Fitting a nanobody to a helix-and-loop site on an FtsK-like protein

The site on this FtsK-like protein from Microbacteriaceae posed a problem of mixed chemistry. Its helices and loops placed hydrophobic side chains beside acidic and basic ones, so a binder had to cover greasy surface while accommodating charged groups that are costly to strip of water. All structures and binding effects here were computed, and none has been tested experimentally.

Target sequence: MRGLWGRSRRERDDTPGHSRTRPEHDVDTALIIEAARHVVTTRVATQASLARHLFVAPIMADELLARLEHCEVVGPATPGPSRRVLATSAELPGIIAEFERREETGD

Starting nanobody: QVQLVESGGGLVQAGGSLRLSCAASGFIVSDANMAWYRQAPGKEREWVAAIFWSGGFKKYADSVKGRFTISRDNAKNTVYLQMNSLKPEDTAVYYCYVELSTVYWGQGTQVTVSA

Structure prediction before any mutation:
Amino acid sequence: MRGLWGRSRRERDDTPGHSRTRPEHDVDTALIIEAARHVVTTRVATQASLARHLFVAPIMADELLARLEHCEVVGPATPGPSRRVLATSAELPGIIAEFERREETGD
Amino acid sequence: QVQLVESGGGLVQAGGSLRLSCAASGFIVSDANMAWYRQAPGKEREWVAAIFWSGGFKKYADSVKGRFTISRDNAKNTVYLQMNSLKPEDTAVYYCYVELSTVYWGQGTQVTVSA
């Protein structure tokens, strides 16, 4: 299975260090997909925009941005509020399909 | 002119059901993410549920999951909130919400749940 995700898959899934300590599992795959769709179609990748448009708390918007960074949909955090949007509209269907595939297989 | 008009509120006993409607004009409801918020006396307005323009993805606040269902009827340009298993804690003014170029709120509809 190849794509943007596959290019750097090994490091994220097997990171041994600081584990997730949240009392719940991570965000819903459907919500990550909606976040990707939002940033790619609007070219706006900020905490405020995601929180407003996806109806999530600011901390969840930060988590979504971190997930989108991991998948190279957006760039790293900057001193300003906005991250670069790296993915294009042409790539969006493939990105969505990869999120859905991982959900099904549990990868 | 964008307008949101809520209806369907009222007084209901705990355990009962109500269906709220938000009739929209000035835009097509399937082109926007739409939501319901509520505000109880002495509290801040809080988000309740949302329906997303693409494919009907829906989100709910934890306090209403399993009891409330958001839906829409594109032919009537209307968004609904079906509220089941109502509790006194659900007593509030319920507002329909959309963000387009700016934020629009309806005038609200009162829901009162008696013990």

Numbering runs sequentially along each chain, without an antibody scheme. Every substitution was in the binder and was made on the incumbent, the best design up to that point.

The first round combined Phe52Asp, Phe57Tyr and Lys59Val in CDR2. Phe52 had packed against the target's Glu34, Leu54 and Phe55, Phe57 against its Ala30, Leu31 and Glu34, and Lys59 against its Phe55. What followed was a predicted impairment of binding. No reliable pose emerged. A carboxylate among hydrophobic residues and beside a glutamate seemed unfavorable, although the substitutions could not be judged separately.

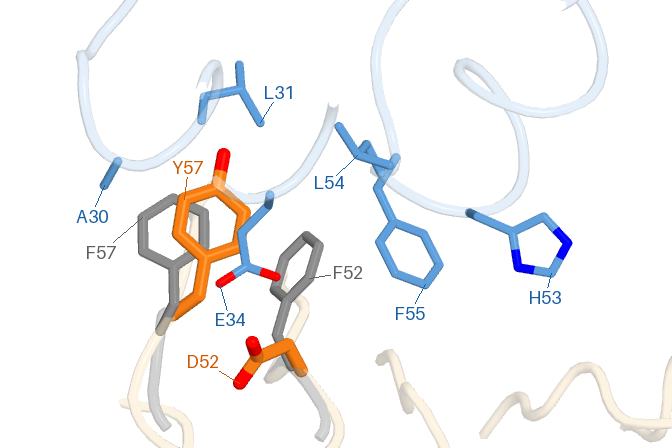
Phe57Tyr and Phe52Asp laid onto the earlier pose near target Leu31, Glu34 and Phe55, with old side chains gray, new ones orange and target residues blue. In every panel, a dashed line is a polar contact in that particular model; the discussion ignores those that don't recur across predictions.

Next came Asn33Trp in CDR1, where the asparagine had hydrogen-bonded to the backbone of target His53 and touched target Phe55. Owing to this substitution, the modeled complex weakened. The variant could not be placed with confidence; the indole probably was too bulky to reproduce that close backbone contact.

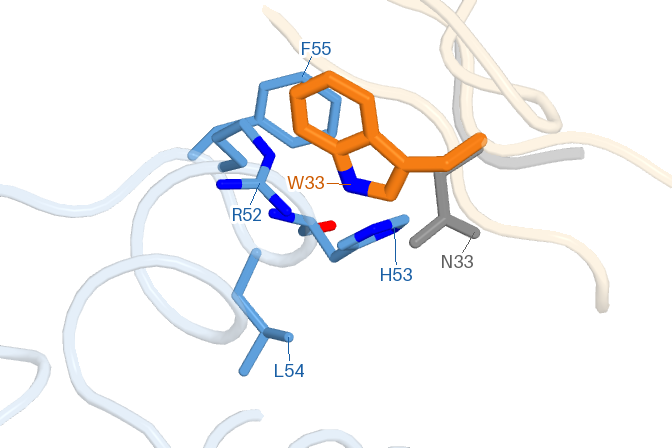
Asn33Trp laid onto the earlier pose near target His53 and Phe55.

Phe52Tyr added a hydroxyl to the ring lying against target Glu34, Leu54 and Phe55. In this variant, the binder's predicted hold was weaker. Its pose was uncertain, and I suspect the snug, largely nonpolar setting offered the hydroxyl neither room nor a partner.

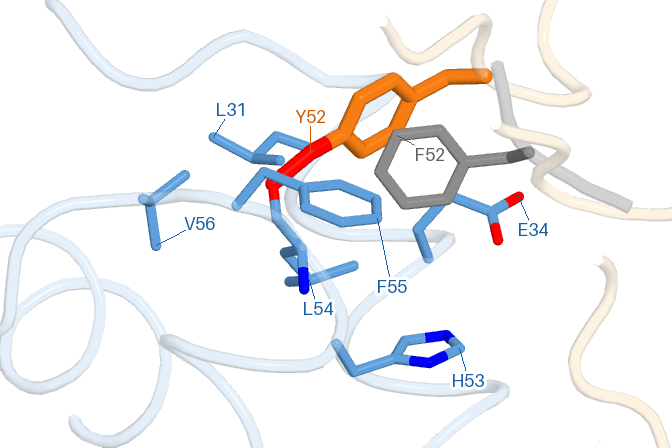
Phe52Tyr near target Glu34, Leu54 and Phe55.

The binder was then changed by Trp53Gly, removing a CDR2 ring that had rested on target Arg37. Predicted binding improved, and the variant became the incumbent. Gly53 made no lasting contact, and binder Ser54 lost its hydrogen bond to target Glu34. These losses did not explain the gain, though glycine may have let the loop settle more comfortably.

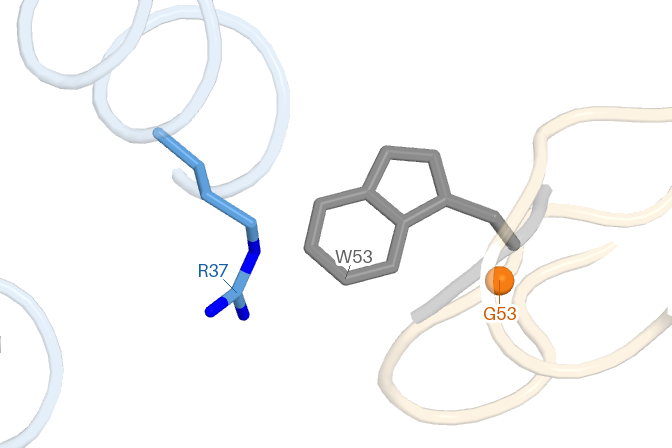
Trp53Gly near target Arg37.

Phe57Trp enlarged a ring that now touched target Asp28, Ala30 and Leu31. With it, the computed complex weakened. Trp57 reached target Glu34 instead of Asp28, while target His53 gained a hydrogen bond from binder Asn33 and lost its packing with binder Glu99. The larger ring may have nudged the binder into a poorer fit.

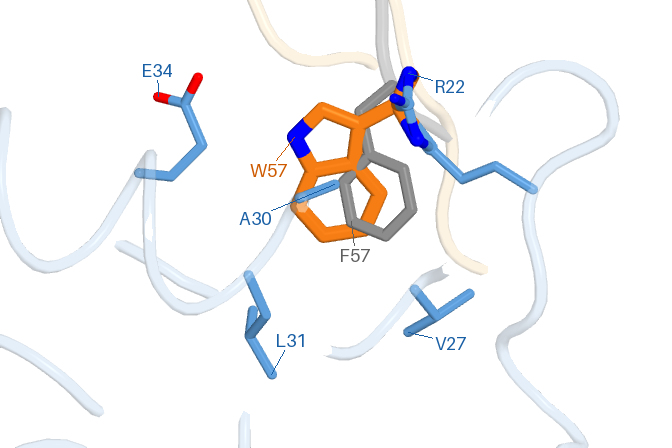
Phe57Trp near target Ala30, Leu31 and Glu34, with the old binder laid onto the new pose.

Phe52Tyr, Ser54Asn and Phe57Tyr were tried together. The two rings had covered the target's Glu34, Leu54 and Phe55 and its Asp28, Ala30 and Leu31, respectively, and Ser54 had hydrogen-bonded to its Arg37. The predicted hold was far weaker. No credible pose was found. Phe52Tyr had been unfavorable alone, but the others may have added to the damage.

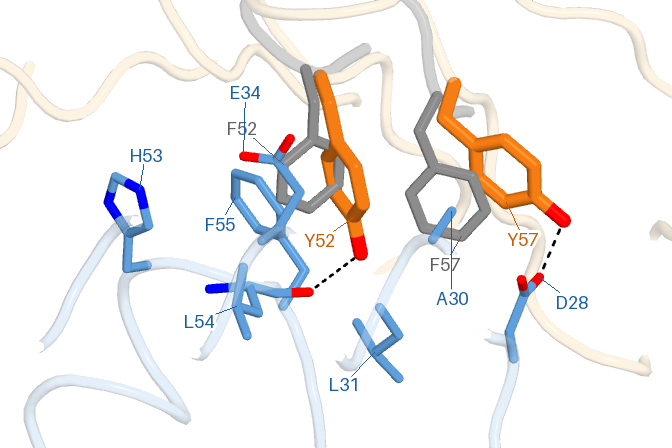
Phe52Tyr and Phe57Tyr near target Asp28, Leu31, Glu34 and Phe55.

In CDR3, Glu99Tyr replaced a residue that had packed against target Arg52 and His53 and formed a salt bridge with the arginine. The result was a predicted enhancement, and this design took over as incumbent. Tyr99 touched both residues without the salt bridge. A broad ring against guanidinium and imidazole groups was plausibly worth more than an ion pair competing with water.

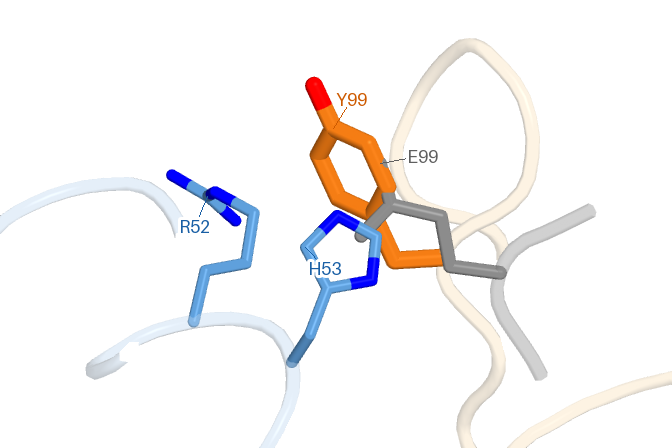
Glu99Tyr near target Arg52 and His53.

Tyr99Gln then exchanged that ring, with its contacts to target Arg52 and His53, for an amide. The modeled complex weakened as a result. Gln99 kept only His53, although binder Phe57 picked up target Asp28. Having neither a ring nor a negative charge, glutamine apparently had little to offer the arginine.

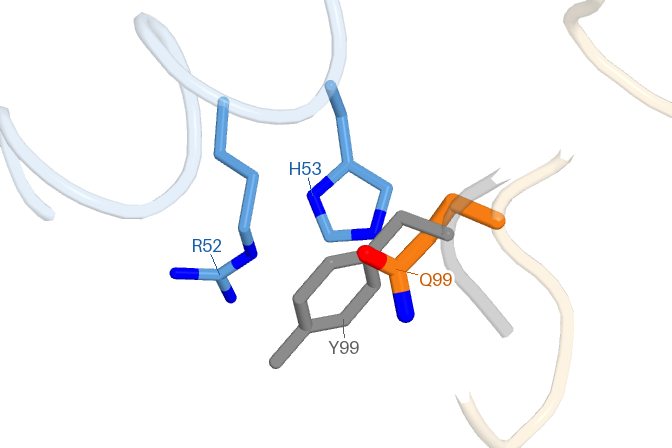
Tyr99Gln near target Arg52 and His53.

The following round joined Asp31Thr, Phe57Tyr and Thr102Gly. Of the original residues, only Phe57 had made steady contact, with target Ala30, Leu31 and Glu34. The predicted hold was essentially unchanged, and the incumbent stayed. Tyr57 kept that packing and added a hydrogen bond to target Asp28, while the other two positions remained uninvolved. The new bond was either worth little or offset by the accompanying changes.

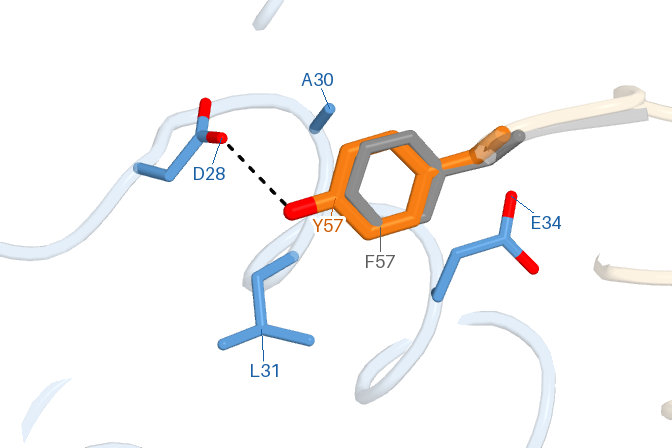
Phe57Tyr near target Asp28, Ala30, Leu31 and Glu34.

Phe57Tyr returned with Ser54Gly and Ser101Gly. Phe57 had the same partners as before, Ser54 only grazed target Glu34 and Arg37, and Ser101 had no regular partner. Computed binding was enhanced, and all three were carried forward. Tyr57 again bonded to target Asp28, neither glycine made steady contact, and binder Tyr97 gained a hydrogen bond to target Arg52. The glycines may have eased the loops into place, but no one substitution could be credited.

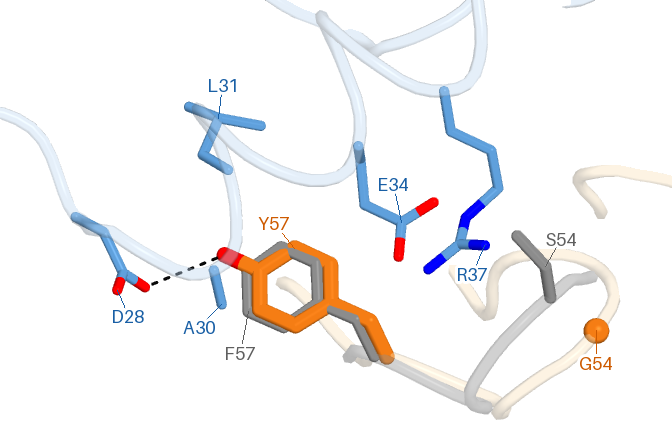
Phe57Tyr and Ser54Gly near target Asp28, Leu31, Glu34 and Arg37.

Ala35Met, Phe52Tyr and Tyr57Lys came next. Ala35 and Phe52 had both pressed on target Phe55, and Tyr57 had spanned target Asp28, Ala30, Leu31 and Glu34. Owing to this set, the predicted complex weakened greatly. There was no dependable pose. Crowding around Phe55 and loss of the ring at binder position 57 were both plausible causes.

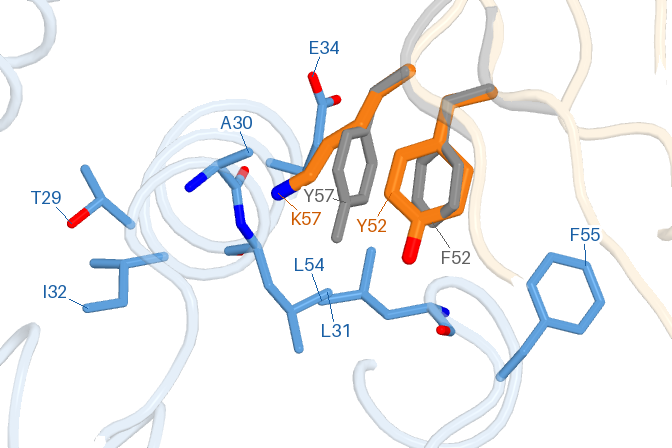
Phe52Tyr and Tyr57Lys laid onto the earlier pose near target Leu31, Glu34 and Phe55.

Lys59Ile replaced a side chain that by now lay along target Leu31 and Phe55 and hydrogen-bonded to the latter's backbone. The variant's modeled hold was weaker. Ile59 kept only the Phe55 packing; binder Phe52 lost target Phe55, and binder Tyr57 lost target Glu34. Lysine's long stem and polar tip probably did a job that a short, branched hydrocarbon could not.

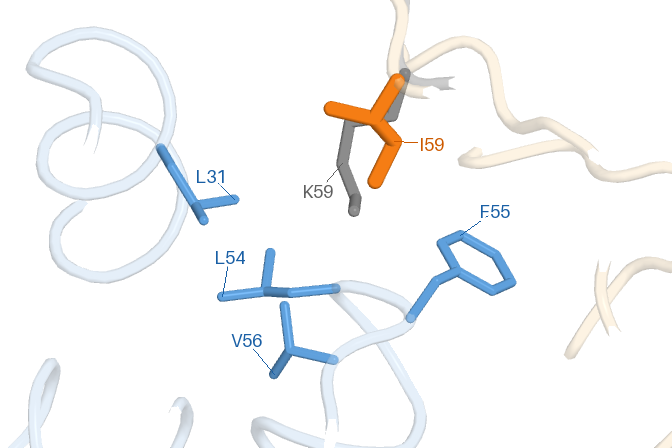
Lys59Ile near target Leu31 and Phe55.

Tyr57Arg put a positive charge in place of the ring that had bonded to target Asp28 and covered Ala30, Leu31 and Glu34. A large predicted impairment followed. Arg57 formed a salt bridge with Asp28 but packed only against Ala30. Binder Lys59 also lost its packing on target Phe55, and binder Tyr97 its bond to target Arg52. Charge pairing seemed a poor substitute for aromatic cover of this helix.

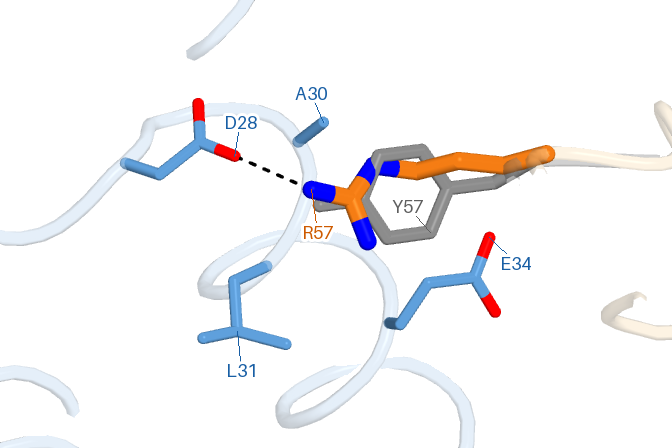
Tyr57Arg near target Asp28, Ala30, Leu31 and Glu34.

Asn33Met, Ala35Ser and Tyr57Lys together altered the bond to the target's His53 backbone, packing around its Phe55, and the cover over its Leu31 helix. The computed complex weakened sharply. No trustworthy pose remained to apportion blame, though methionine could not have supplied asparagine's side-chain hydrogen bond.

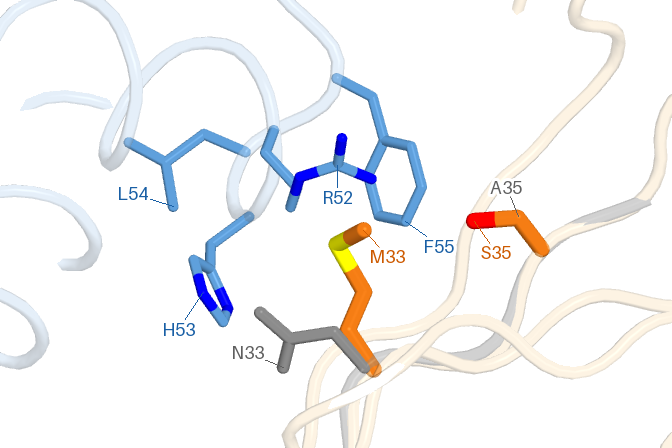
Asn33Met and Ala35Ser laid onto the earlier pose near target His53 and Phe55.

Another round combined Ala35Gly, Phe52Leu and Tyr57Trp, changing two residues that had touched target Phe55 and the ring beside target Asp28 and Leu31. The predicted hold was much weaker. The pose was again unresolved. Smaller side chains may have left gaps around Phe55, and tryptophan at binder position 57 had already fared poorly alone.

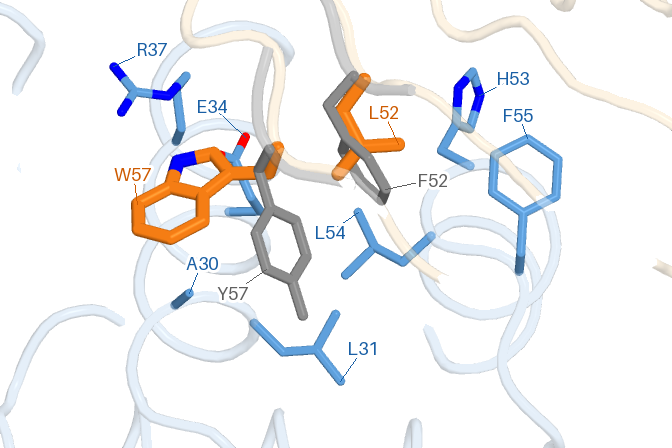
Tyr57Trp and Phe52Leu laid onto the earlier pose near target Leu31, Glu34 and Phe55.

Ala35Val by itself enlarged the CDR1 methyl group that had touched target Phe55. Predicted binding was severely impaired. No convincing pose survived this small addition, suggesting that alanine lined a pocket with no room for a branched side chain.

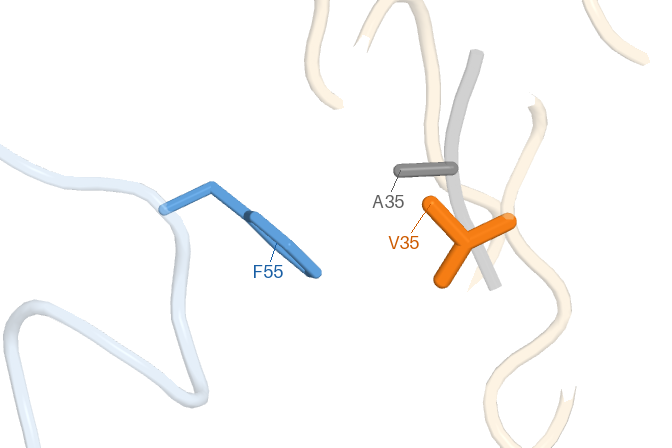
Ala35Val near target Phe55.

Tyr97His shortened a CDR3 residue that had packed on target Phe55 and hydrogen-bonded to target Arg52. The modeled complex weakened with this change. His97 still touched Phe55 but lost the bond, presumably because it lacked the reach of the tyrosine hydroxyl.

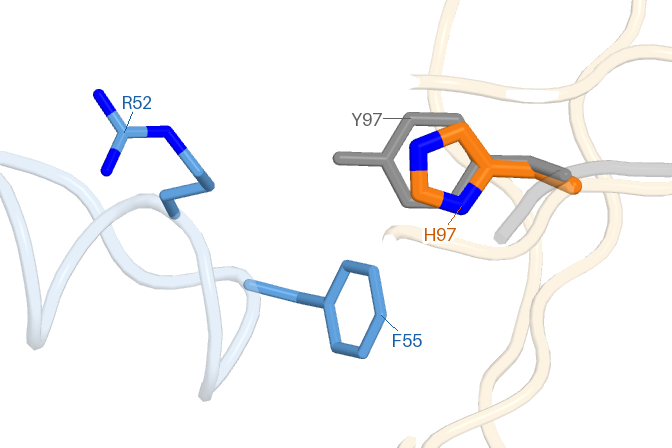
Tyr97His near target Arg52 and Phe55.

Lys59Trp, Tyr99Leu and Val103Tyr were introduced together. Lys59 had engaged target Leu31 and Phe55, Tyr99 had covered target Arg52 and His53, and Val103 had only brushed that arginine. The predicted hold was far weaker. Trp59 kept Leu31 and the backbone bond but traded Phe55 packing for target Val56, Leu99 kept only His53, and Tyr103 made no steady contact. Binder Phe52 gained target Leu31, while binder Tyr57 and Tyr97 lost target Glu34 and Arg52, respectively. Poorer cover of Phe55 and Arg52 probably contributed, though no cause was isolated.

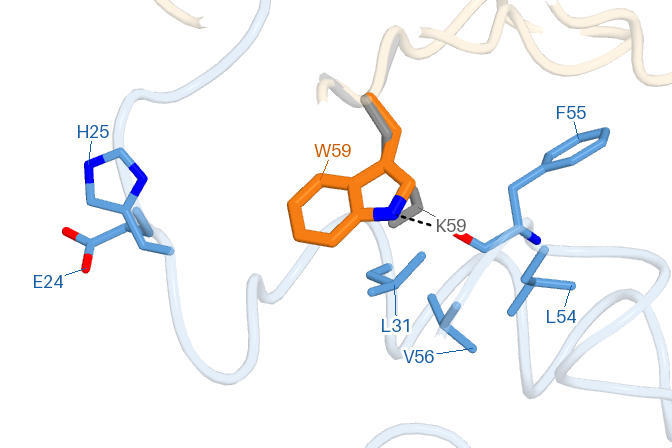
Lys59Trp near target Leu31, Phe55 and Val56, with the old binder laid onto the new pose.

The best design carried Trp53Gly, Ser54Gly, Phe57Tyr, Glu99Tyr and Ser101Gly. It had a confidently modeled interface and was predicted to bind far better than the starting nanobody.

Final nanobody: QVQLVESGGGLVQAGGSLRLSCAASGFIVSDANMAWYRQAPGKEREWVAAIFGGGGYKKYADSVKGRFTISRDNAKNTVYLQMNSLKPEDTAVYYCYVYLGTVYWGQGTQVTVSA

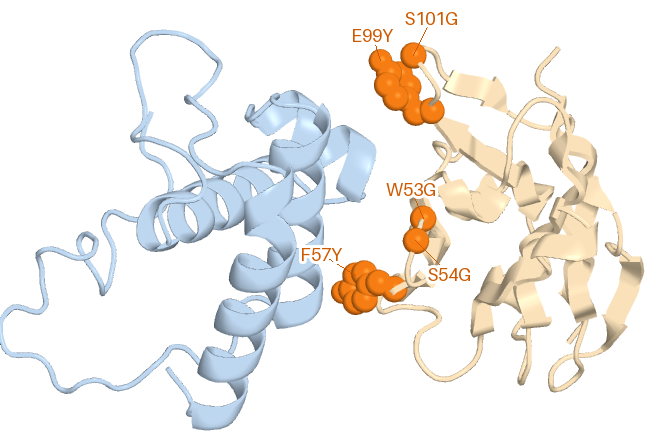
The final complex, with the target pale blue, the binder pale orange and side chains differing from the start as orange spheres.

Above all, the predictions favored a close-fitting pocket for target Phe55, lined by binder Asn33, Ala35, Tyr37, Trp47, Ala50, Phe52, Lys59 and Tyr97. In the binder, they preferred a small alanine at 35, an unhydroxylated phenyl ring at 52, and asparagine at 33 and lysine at 59 to reach the target backbone. Phenylalanine or tyrosine at 57 suited the target's Leu31 helix, and tyrosines at 97 and 99 suited its Arg52, with the latter also covering His53. Glycine served at binder positions 53, 54 and 101, although only the first was tested alone. The models argued against adding bulk to the pocket, giving up its backbone hydrogen bonds, or trading aromatic packing for a salt bridge.